The target was an acyl carrier protein from Pseudomonas. The site was a largely helical face with a hydrophobic middle, acidic residues at both ends and a polar loop alongside. All structures and binding effects described here were computed, and none was measured.

Target sequence: MSNTILRLIEESMEADENTVSLGQVLEWDSIAVVTFMALVDERLGKTISADRLNKCETVDEVVELVAA

Starting binder sequence: SSSSLKELIKILKNTKEDDPADSLEYMKEVVEEVIEELPDSIDDEDLEVLEELAEIIKDVLKEKKDDKKAKRLAKSAKKLMVRLLERIAEALSN

Structure prediction before any mutation:
Amino acid sequence: MSNTILRLIEESMEADENTVSLGQVLEWDSIAVVTFMALVDERLGKTISADRLNKCETVDEVVELVAA
Amino acid sequence: SSSSLKELIKILKNTKEDDPADSLEYMKEVVEEVIEELPDSIDDEDLEVLEELAEIIKDVLKEKKDDKKAKRLAKSAKKLMVRLLERIAEALSN
Repeated sequence: MSNTILRLIEESMEADENTVSLGQVLEWDSIAVVTFMALVDERLGKTISADRLNKCETVDEVVELVAA
Repeated sequence: SSSSLKELIKILKNTKEDDPADSLEYMKEVVEEVIEELPDSIDDEDLEVLEELAEIIKDVLKEKKDDKKAKRLAKSAKKLMVRLLERIAEALSN
């Protein structure tokens, strides 16, 4: 689960594979956030709020939000 | 209504990227229409996300001509919006 979510974060930011890790401070723009919401819906079947994602400061927080 | 919403989805699916700003304007209009037509009592995560999406689209449309940003958003927003609207339409049909 965590590794799957890390790969989706990378894809949403157009980052290279294996460049996003737990413990990392997350800085992403609103377009990456929307892309991530679309990926999570498509691949995991989960609806995630942009407001909740914007409150996440770290990769760990995003992983916990999606996994909850 | 469910049939009106299905027609909006069909049009949205057929939009092409001749101009990503036009696509984004249409998406914003679709959200505004959906919000007006749905009962106020519907508490739906999908509707919340649609409202958030409209705000993000509005903000990007205010920025001067950043075609790359608009194109990225139009692609992702269309994908998400179609899925959200399809679920809402299914819920209304039942």

The 94-residue minibinder laid its third and fourth helices over target Ile31, Val34, Met37 and Ala38. Each mutant was built on, and compared with, the best design so far, called the reference.

## Mutant 1

E45K/L80E/R83K/R87W was predicted to be strongly deleterious. In the reference, binder Leu80 rested against target Met37, Ala38 and Asp41, while binder Arg83 and Arg87 both formed salt bridges with that aspartate. The mutant could not be placed reliably. Putting a carboxylate beside target Asp41 while replacing both arginines probably spoiled the charge match, though no single swap could be blamed.

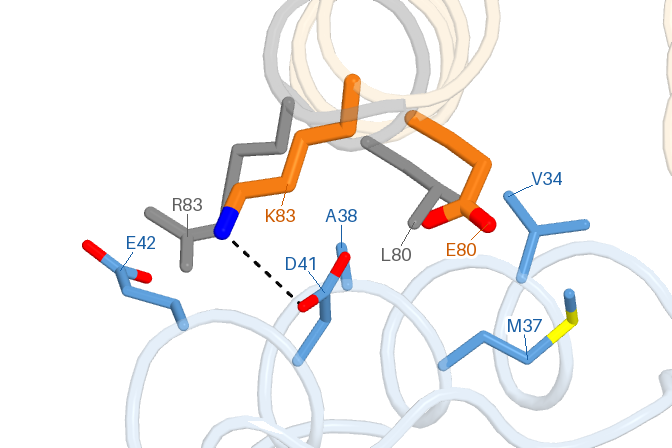
L80E and R83K, with old side chains in gray and new ones in orange, near target Met37, Ala38, Asp41 and Glu42 in blue. These views use one predicted model apiece and draw its polar contacts as dashes; the text goes by what most predictions agree on, which may be fewer bonds.

## Mutant 2

The prediction for L73A/K79H was deleterious. Binder Leu73 had touched target Ile31 and Val34, but alanine reached only Ile31. Binder His79 traded the lysine's salt bridge with target Glu42 for nearby packing and a hydrogen bond to target Asp41. The binder also shifted, and its new contacts apparently did not repay the lost hydrophobic cover and charge pairing.

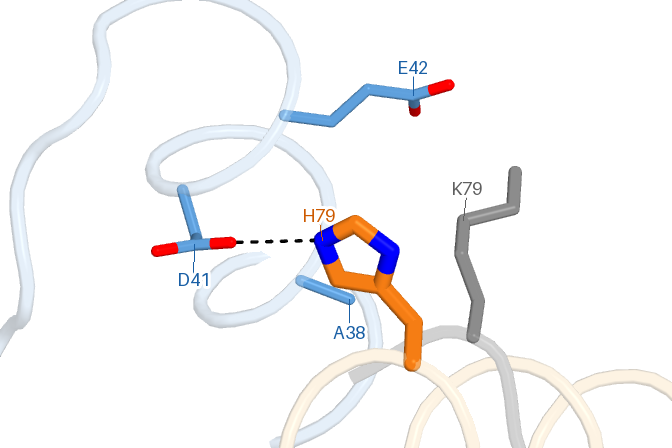
K79H beside target Ala38, Asp41 and Glu42.

## Mutant 3

E48R/E52M/I56M/R72H came out as strongly deleterious in the prediction. Binder Arg48 gained a salt bridge with target Asp51, and binder Met56 spread over target Ser30, Ile31 and Val34. However, binder Met52 lost the glutamate's hydrogen bonds to target Ser49 and the backbone of Ala50 and Asp51, while binder His72 lost the salt bridges to target Glu14 and Asp29. Those polar anchors probably mattered more than the gains.

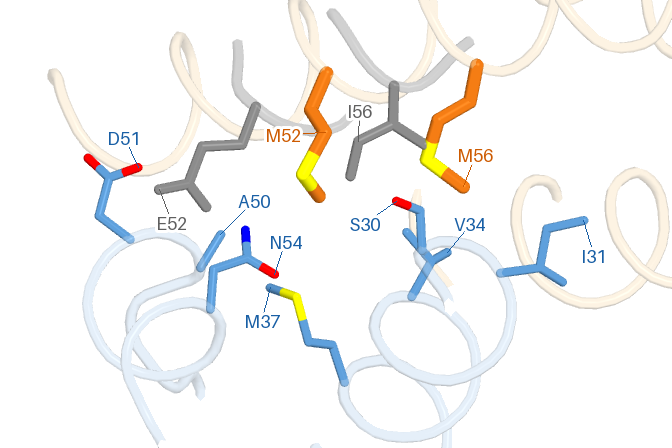
E52M and I56M with target Ser30, Ile31, Val34, Ala50 and Asp51.

## Mutant 4

D46E/A77K was predicted to be strongly deleterious. Binder Asp46 had hydrogen-bonded to target Thr47, and binder Ala77 had only grazed target Val34. No dependable complex emerged. A long, charged lysine may have fitted poorly beside the hydrophobic patch, or the longer glutamate may have disturbed the loop contact.

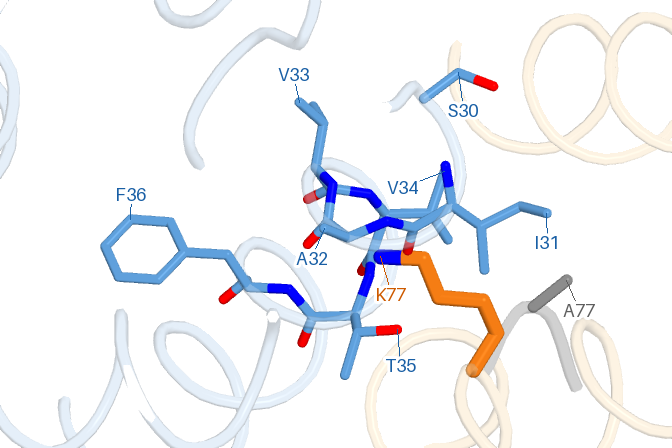
A77K, overlaid on the reference pose, near target Val34 and its neighbours.

## Mutant 5

For I56M/R72E, the predicted effect was deleterious. Binder Met56 kept the isoleucine's contact with target Val34. Binder Glu72, however, placed a negative charge near target Glu14, where arginine had paired with both Glu14 and Asp29. That charge reversal was the likelier cause.

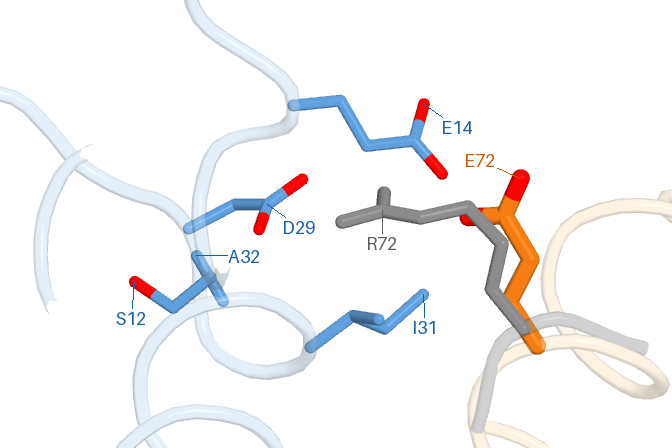
R72E among target Glu14, Asp29 and Ile31.

## Mutant 6

E29S/V30L/K69E/A91K was predicted to be beneficial, and all four swaps passed into the new reference. Binder positions 29, 30 and 91 had no lasting contact with the target. Binder Glu69 gave up the lysine's packing against target Ile31 and sat near target Asp29, normally an unfavorable pairing. Meanwhile, binder Arg72 gained a hydrogen bond to the backbone of target Ser12 and packing against target Glu14. A better-seated arginine may have helped, but the contacts did not reveal which swap was responsible.

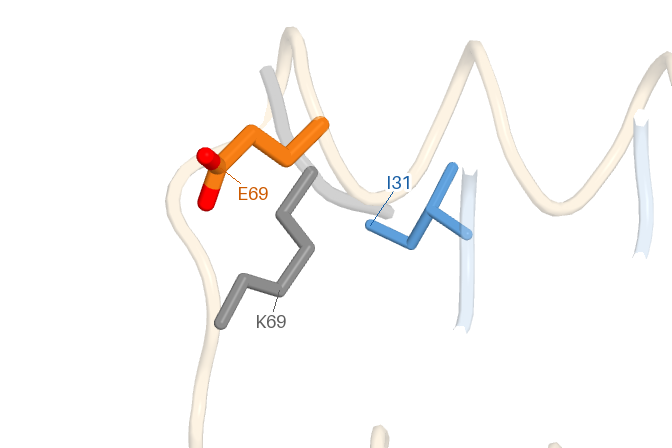
K69E next to target Ile31.

## Mutant 7

A strongly deleterious effect was predicted for E69S/R72F/L80V/R83K. The mutant had no trustworthy placement. Phenylalanine could not reproduce the salt bridges from binder Arg72 to target Glu14 and Asp29, and valine offered less reach than binder Leu80 toward target Met37 and Ala38. The charged edge and the middle probably suffered together.

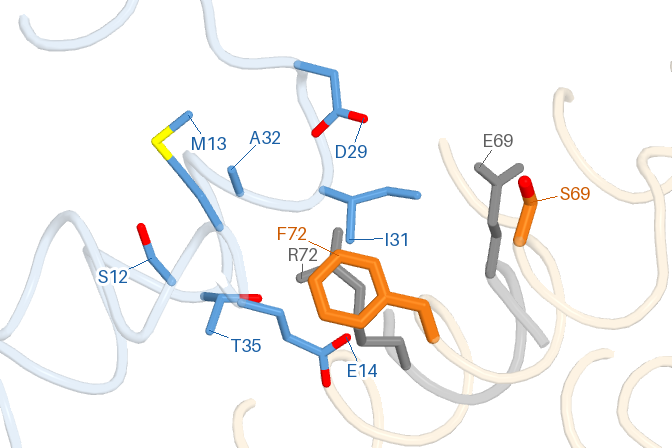
R72F and E69S near target Ser12, Glu14, Asp29 and Ile31.

## Mutant 8

I56G/V60L/A77V/R87Q was computed to be strongly deleterious. Binder Ile56 had covered target Val34, and binder Arg87 had engaged target Asp41 and Thr47. The mutant's binding mode was uncertain, but glycine removed a hydrophobic side chain and probably loosened the helix, while glutamine could not form a salt bridge.

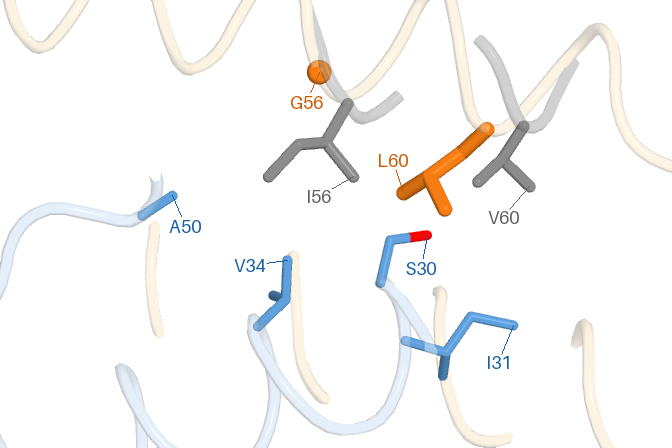
I56G and V60L, overlaid on the reference pose, with target Ser30, Ile31, Val34 and Ala50.

## Mutant 9

With E45K/R72I/S76T/R87V, the prediction was strongly deleterious. Binder Arg72 and Arg87 had paired with acids at opposite ends of the site, and no convincing complex formed with hydrophobic residues in their place. Three of the new side chains were also beta-branched, which may have destabilized the binder's fourth helix.

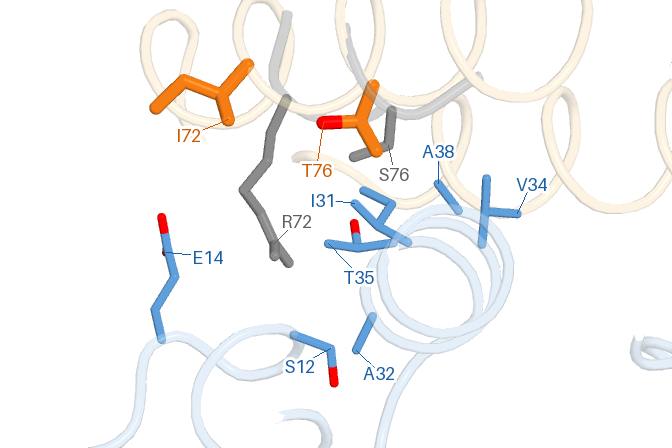
R72I and S76T, overlaid on the reference pose, near target Glu14, Ile31, Val34 and Thr35.

## Mutant 10

E52I/L73D/S76D/L84D was predicted to be strongly deleterious. Binder Leu73 and Ser76 had both lain against target Val34, where aspartates would probably be costly to bury. Isoleucine also could not replace the hydrogen bonds from binder Glu52 to target Ser49 and Ala50. The mutant found no reliable position on this already acidic surface.

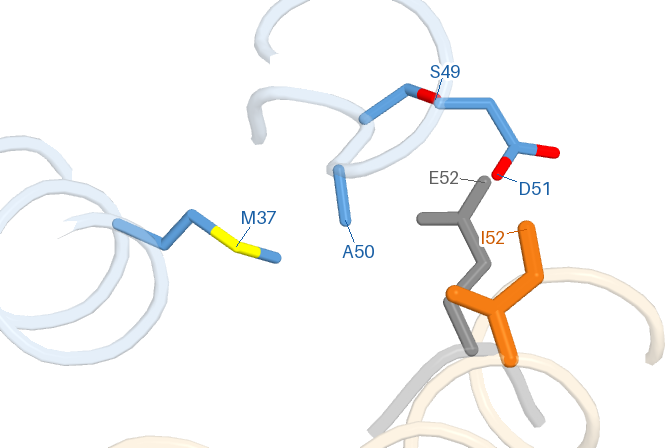
E52I, overlaid on the reference pose, beside target Ser49, Ala50 and Asp51.

## Mutant 11

K68R/S76A was neutral in the prediction, so the reference stayed. Binder Arg68 made a new salt bridge with target Glu14, while binder Arg72 lost its bridge to target Asp29. Binder Ala76 still fitted against target Val34 and Thr35 without the serine's hydrogen bond. The gains and losses may have cancelled.

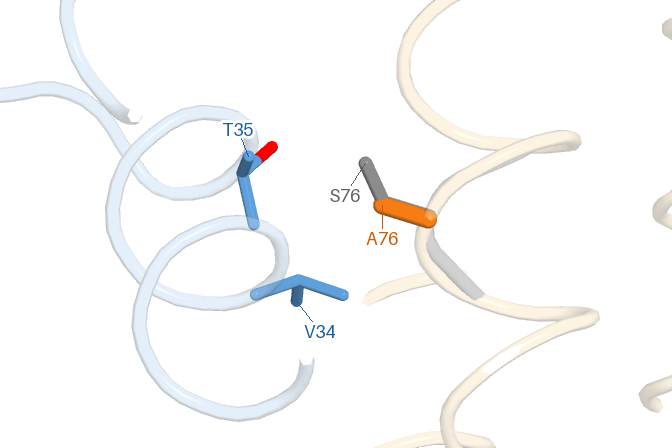
S76A against target Val34 and Thr35.

## Mutant 12

The pair L53W/E69D was predicted to be strongly deleterious. Binder Trp53 still touched target Val34, and binder Asp69 met target Ile31. Elsewhere, binder Asp46 lost its hydrogen bond to target Thr47, and binder Glu52 its packing against target Ala50. The bulky indole may have nudged the third helix, though these modest changes did not fully explain so large a penalty.

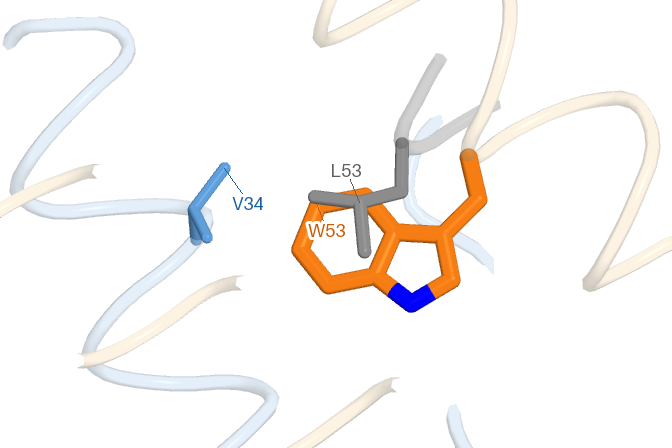
L53W beside target Val34.

## Mutant 13

L53P/L80N gave a strongly deleterious prediction. The two binder leucines had covered target Val34, Met37 and Ala38 between them, and the mutant could not be docked with confidence. Proline probably disrupted the third helix, while asparagine offered a polar amide to a largely hydrophobic surface.

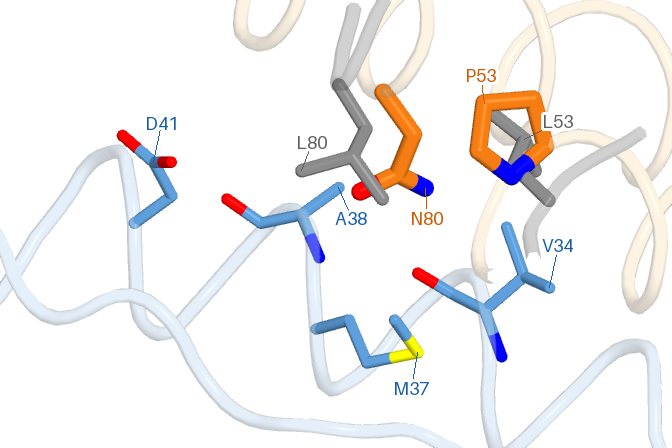
L80N and L53P, overlaid on the reference pose, with target Val34, Met37, Ala38 and Asp41.

## Mutant 14

E33Q/D44E/S76A/R83G was predicted to be deleterious. The first two swaps made no stable target contact, and binder Ala76 kept its packing. Binder Gly83 lost the arginine's salt bridge and backbone hydrogen bond to target Asp41, plus its contact with target Glu42. That seemed the likeliest cost, although binder Arg72 also let go of target Glu14.

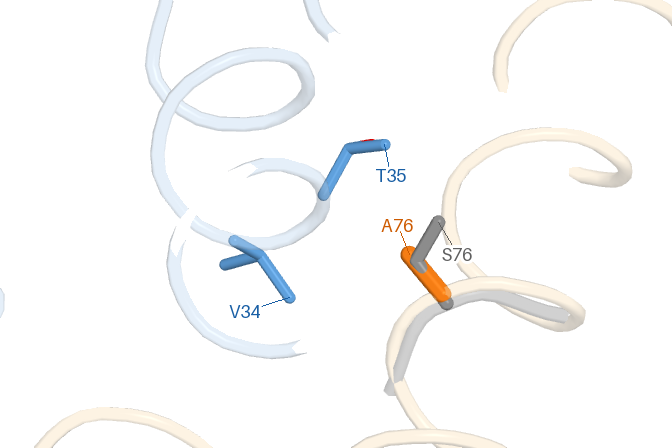
S76A with target Val34 and Thr35.

## Mutant 15

For S4L/R83G, the computed effect was deleterious. Binder position 4 had no regular contact with the target before or after, while glycine at binder position 83 again only brushed target Asp41. Binder Leu80 lost touch with that aspartate too. Two setbacks sharing R83G strengthened the case for the arginine.

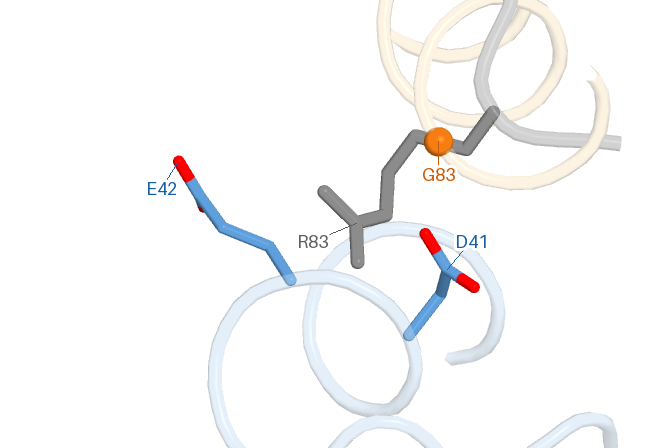
R83G near target Asp41 and Glu42.

## Mutant 16

M27I/S76A was predicted to be beneficial and became the reference. Binder Ala76 sat against target Val34 and Thr35, while binder Ile27 made no persistent target contact. Along the third helix, binder Val49 moved from target Thr47 to Met37, and binder Leu53 left target Val34. Since S76A had also appeared in neutral and deleterious mutants, M27I may have helped through the binder's own packing, but neither swap was tested alone.

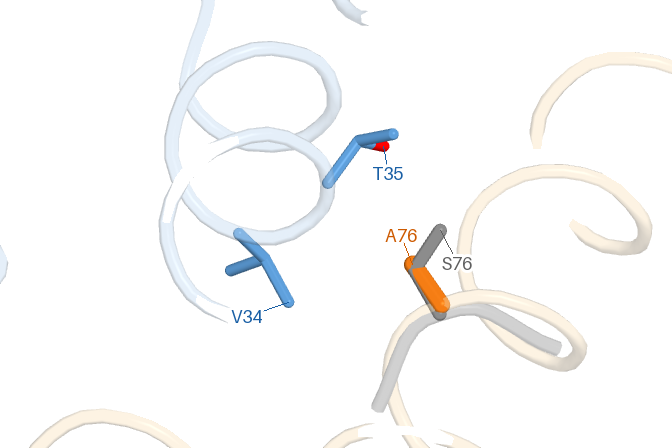
S76A facing target Val34 and Thr35.

## Mutant 17

D43S/K68R had a neutral predicted effect and was not kept. Binder position 43, in a loop, did not engage the target. Binder Arg68 again formed a salt bridge with target Glu14, perhaps adding little because binder Arg72 already paired with that acid.

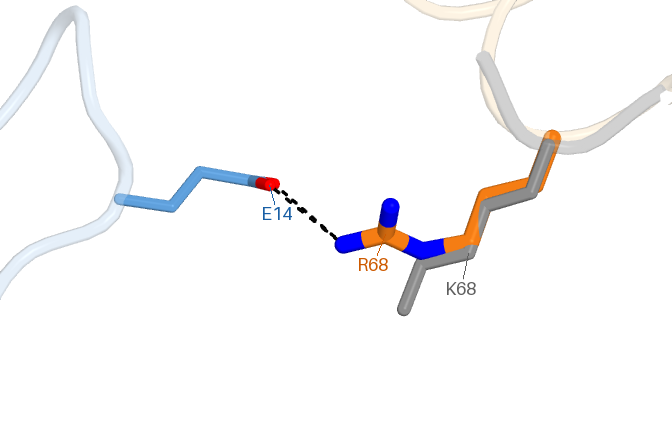
K68R beside target Glu14.

## Mutant 18

E7D/D43S was predicted to be neutral, leaving the reference unchanged. Neither binder position held a target contact. Hydrogen bonds from binder Asp46 to target Thr47 and from binder Arg83 to the backbone of target Asp41 disappeared without evident cost, which the contacts did not explain.

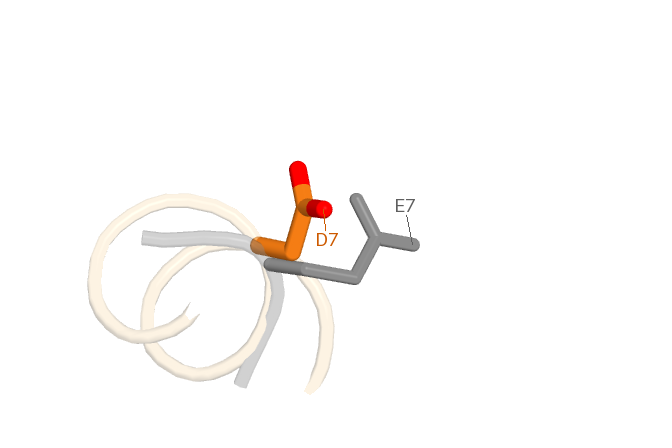
E7D, with no target residue close enough to be drawn.

## The overall best

Mutant 16 was the best design, carrying M27I/E29S/V30L/K69E/S76A/A91K relative to the start. Together these swaps were predicted to be beneficial, and the interface was modelled with confidence.

Final binder sequence: SSSSLKELIKILKNTKEDDPADSLEYIKSLVEEVIEELPDSIDDEDLEVLEELAEIIKDVLKEKKDDKEAKRLAKAAKKLMVRLLERIAEKLSN

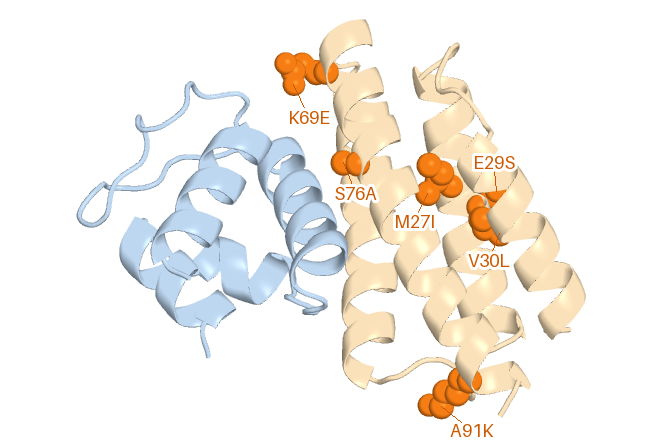
The final complex, with the target in pale blue, the binder in pale orange and side chains that differ from the start as orange spheres.

The predictions favored a hydrophobic middle flanked by positive charges, though every mutant combined swaps, so individual roles remained inferences. In the middle, binder Val49, Ile56, Leu73 and Leu80 supplied aliphatic cover for target Ile31, Val34, Met37 and Ala38, with a small alanine or serine at binder position 76. At one end, binder Arg72 paired with target Glu14. At the other, binder Arg83 and Arg87 met target Asp41, and binder Lys79 met target Glu42. Alongside, binder Asp46 and Glu52 provided hydrogen-bond acceptors for target Thr47 and the backbone of Ala50 and Asp51.

The predictions disfavored mutants that replaced those arginines, put charged or strongly polar groups over the hydrophobic patch, introduced tryptophan at binder position 53, or placed glycine or proline in the contact helices. An extra salt bridge to target Glu14 brought no evident gain. Both predicted improvements kept the main anchors and included swaps in the binder's second helix, outside the interface.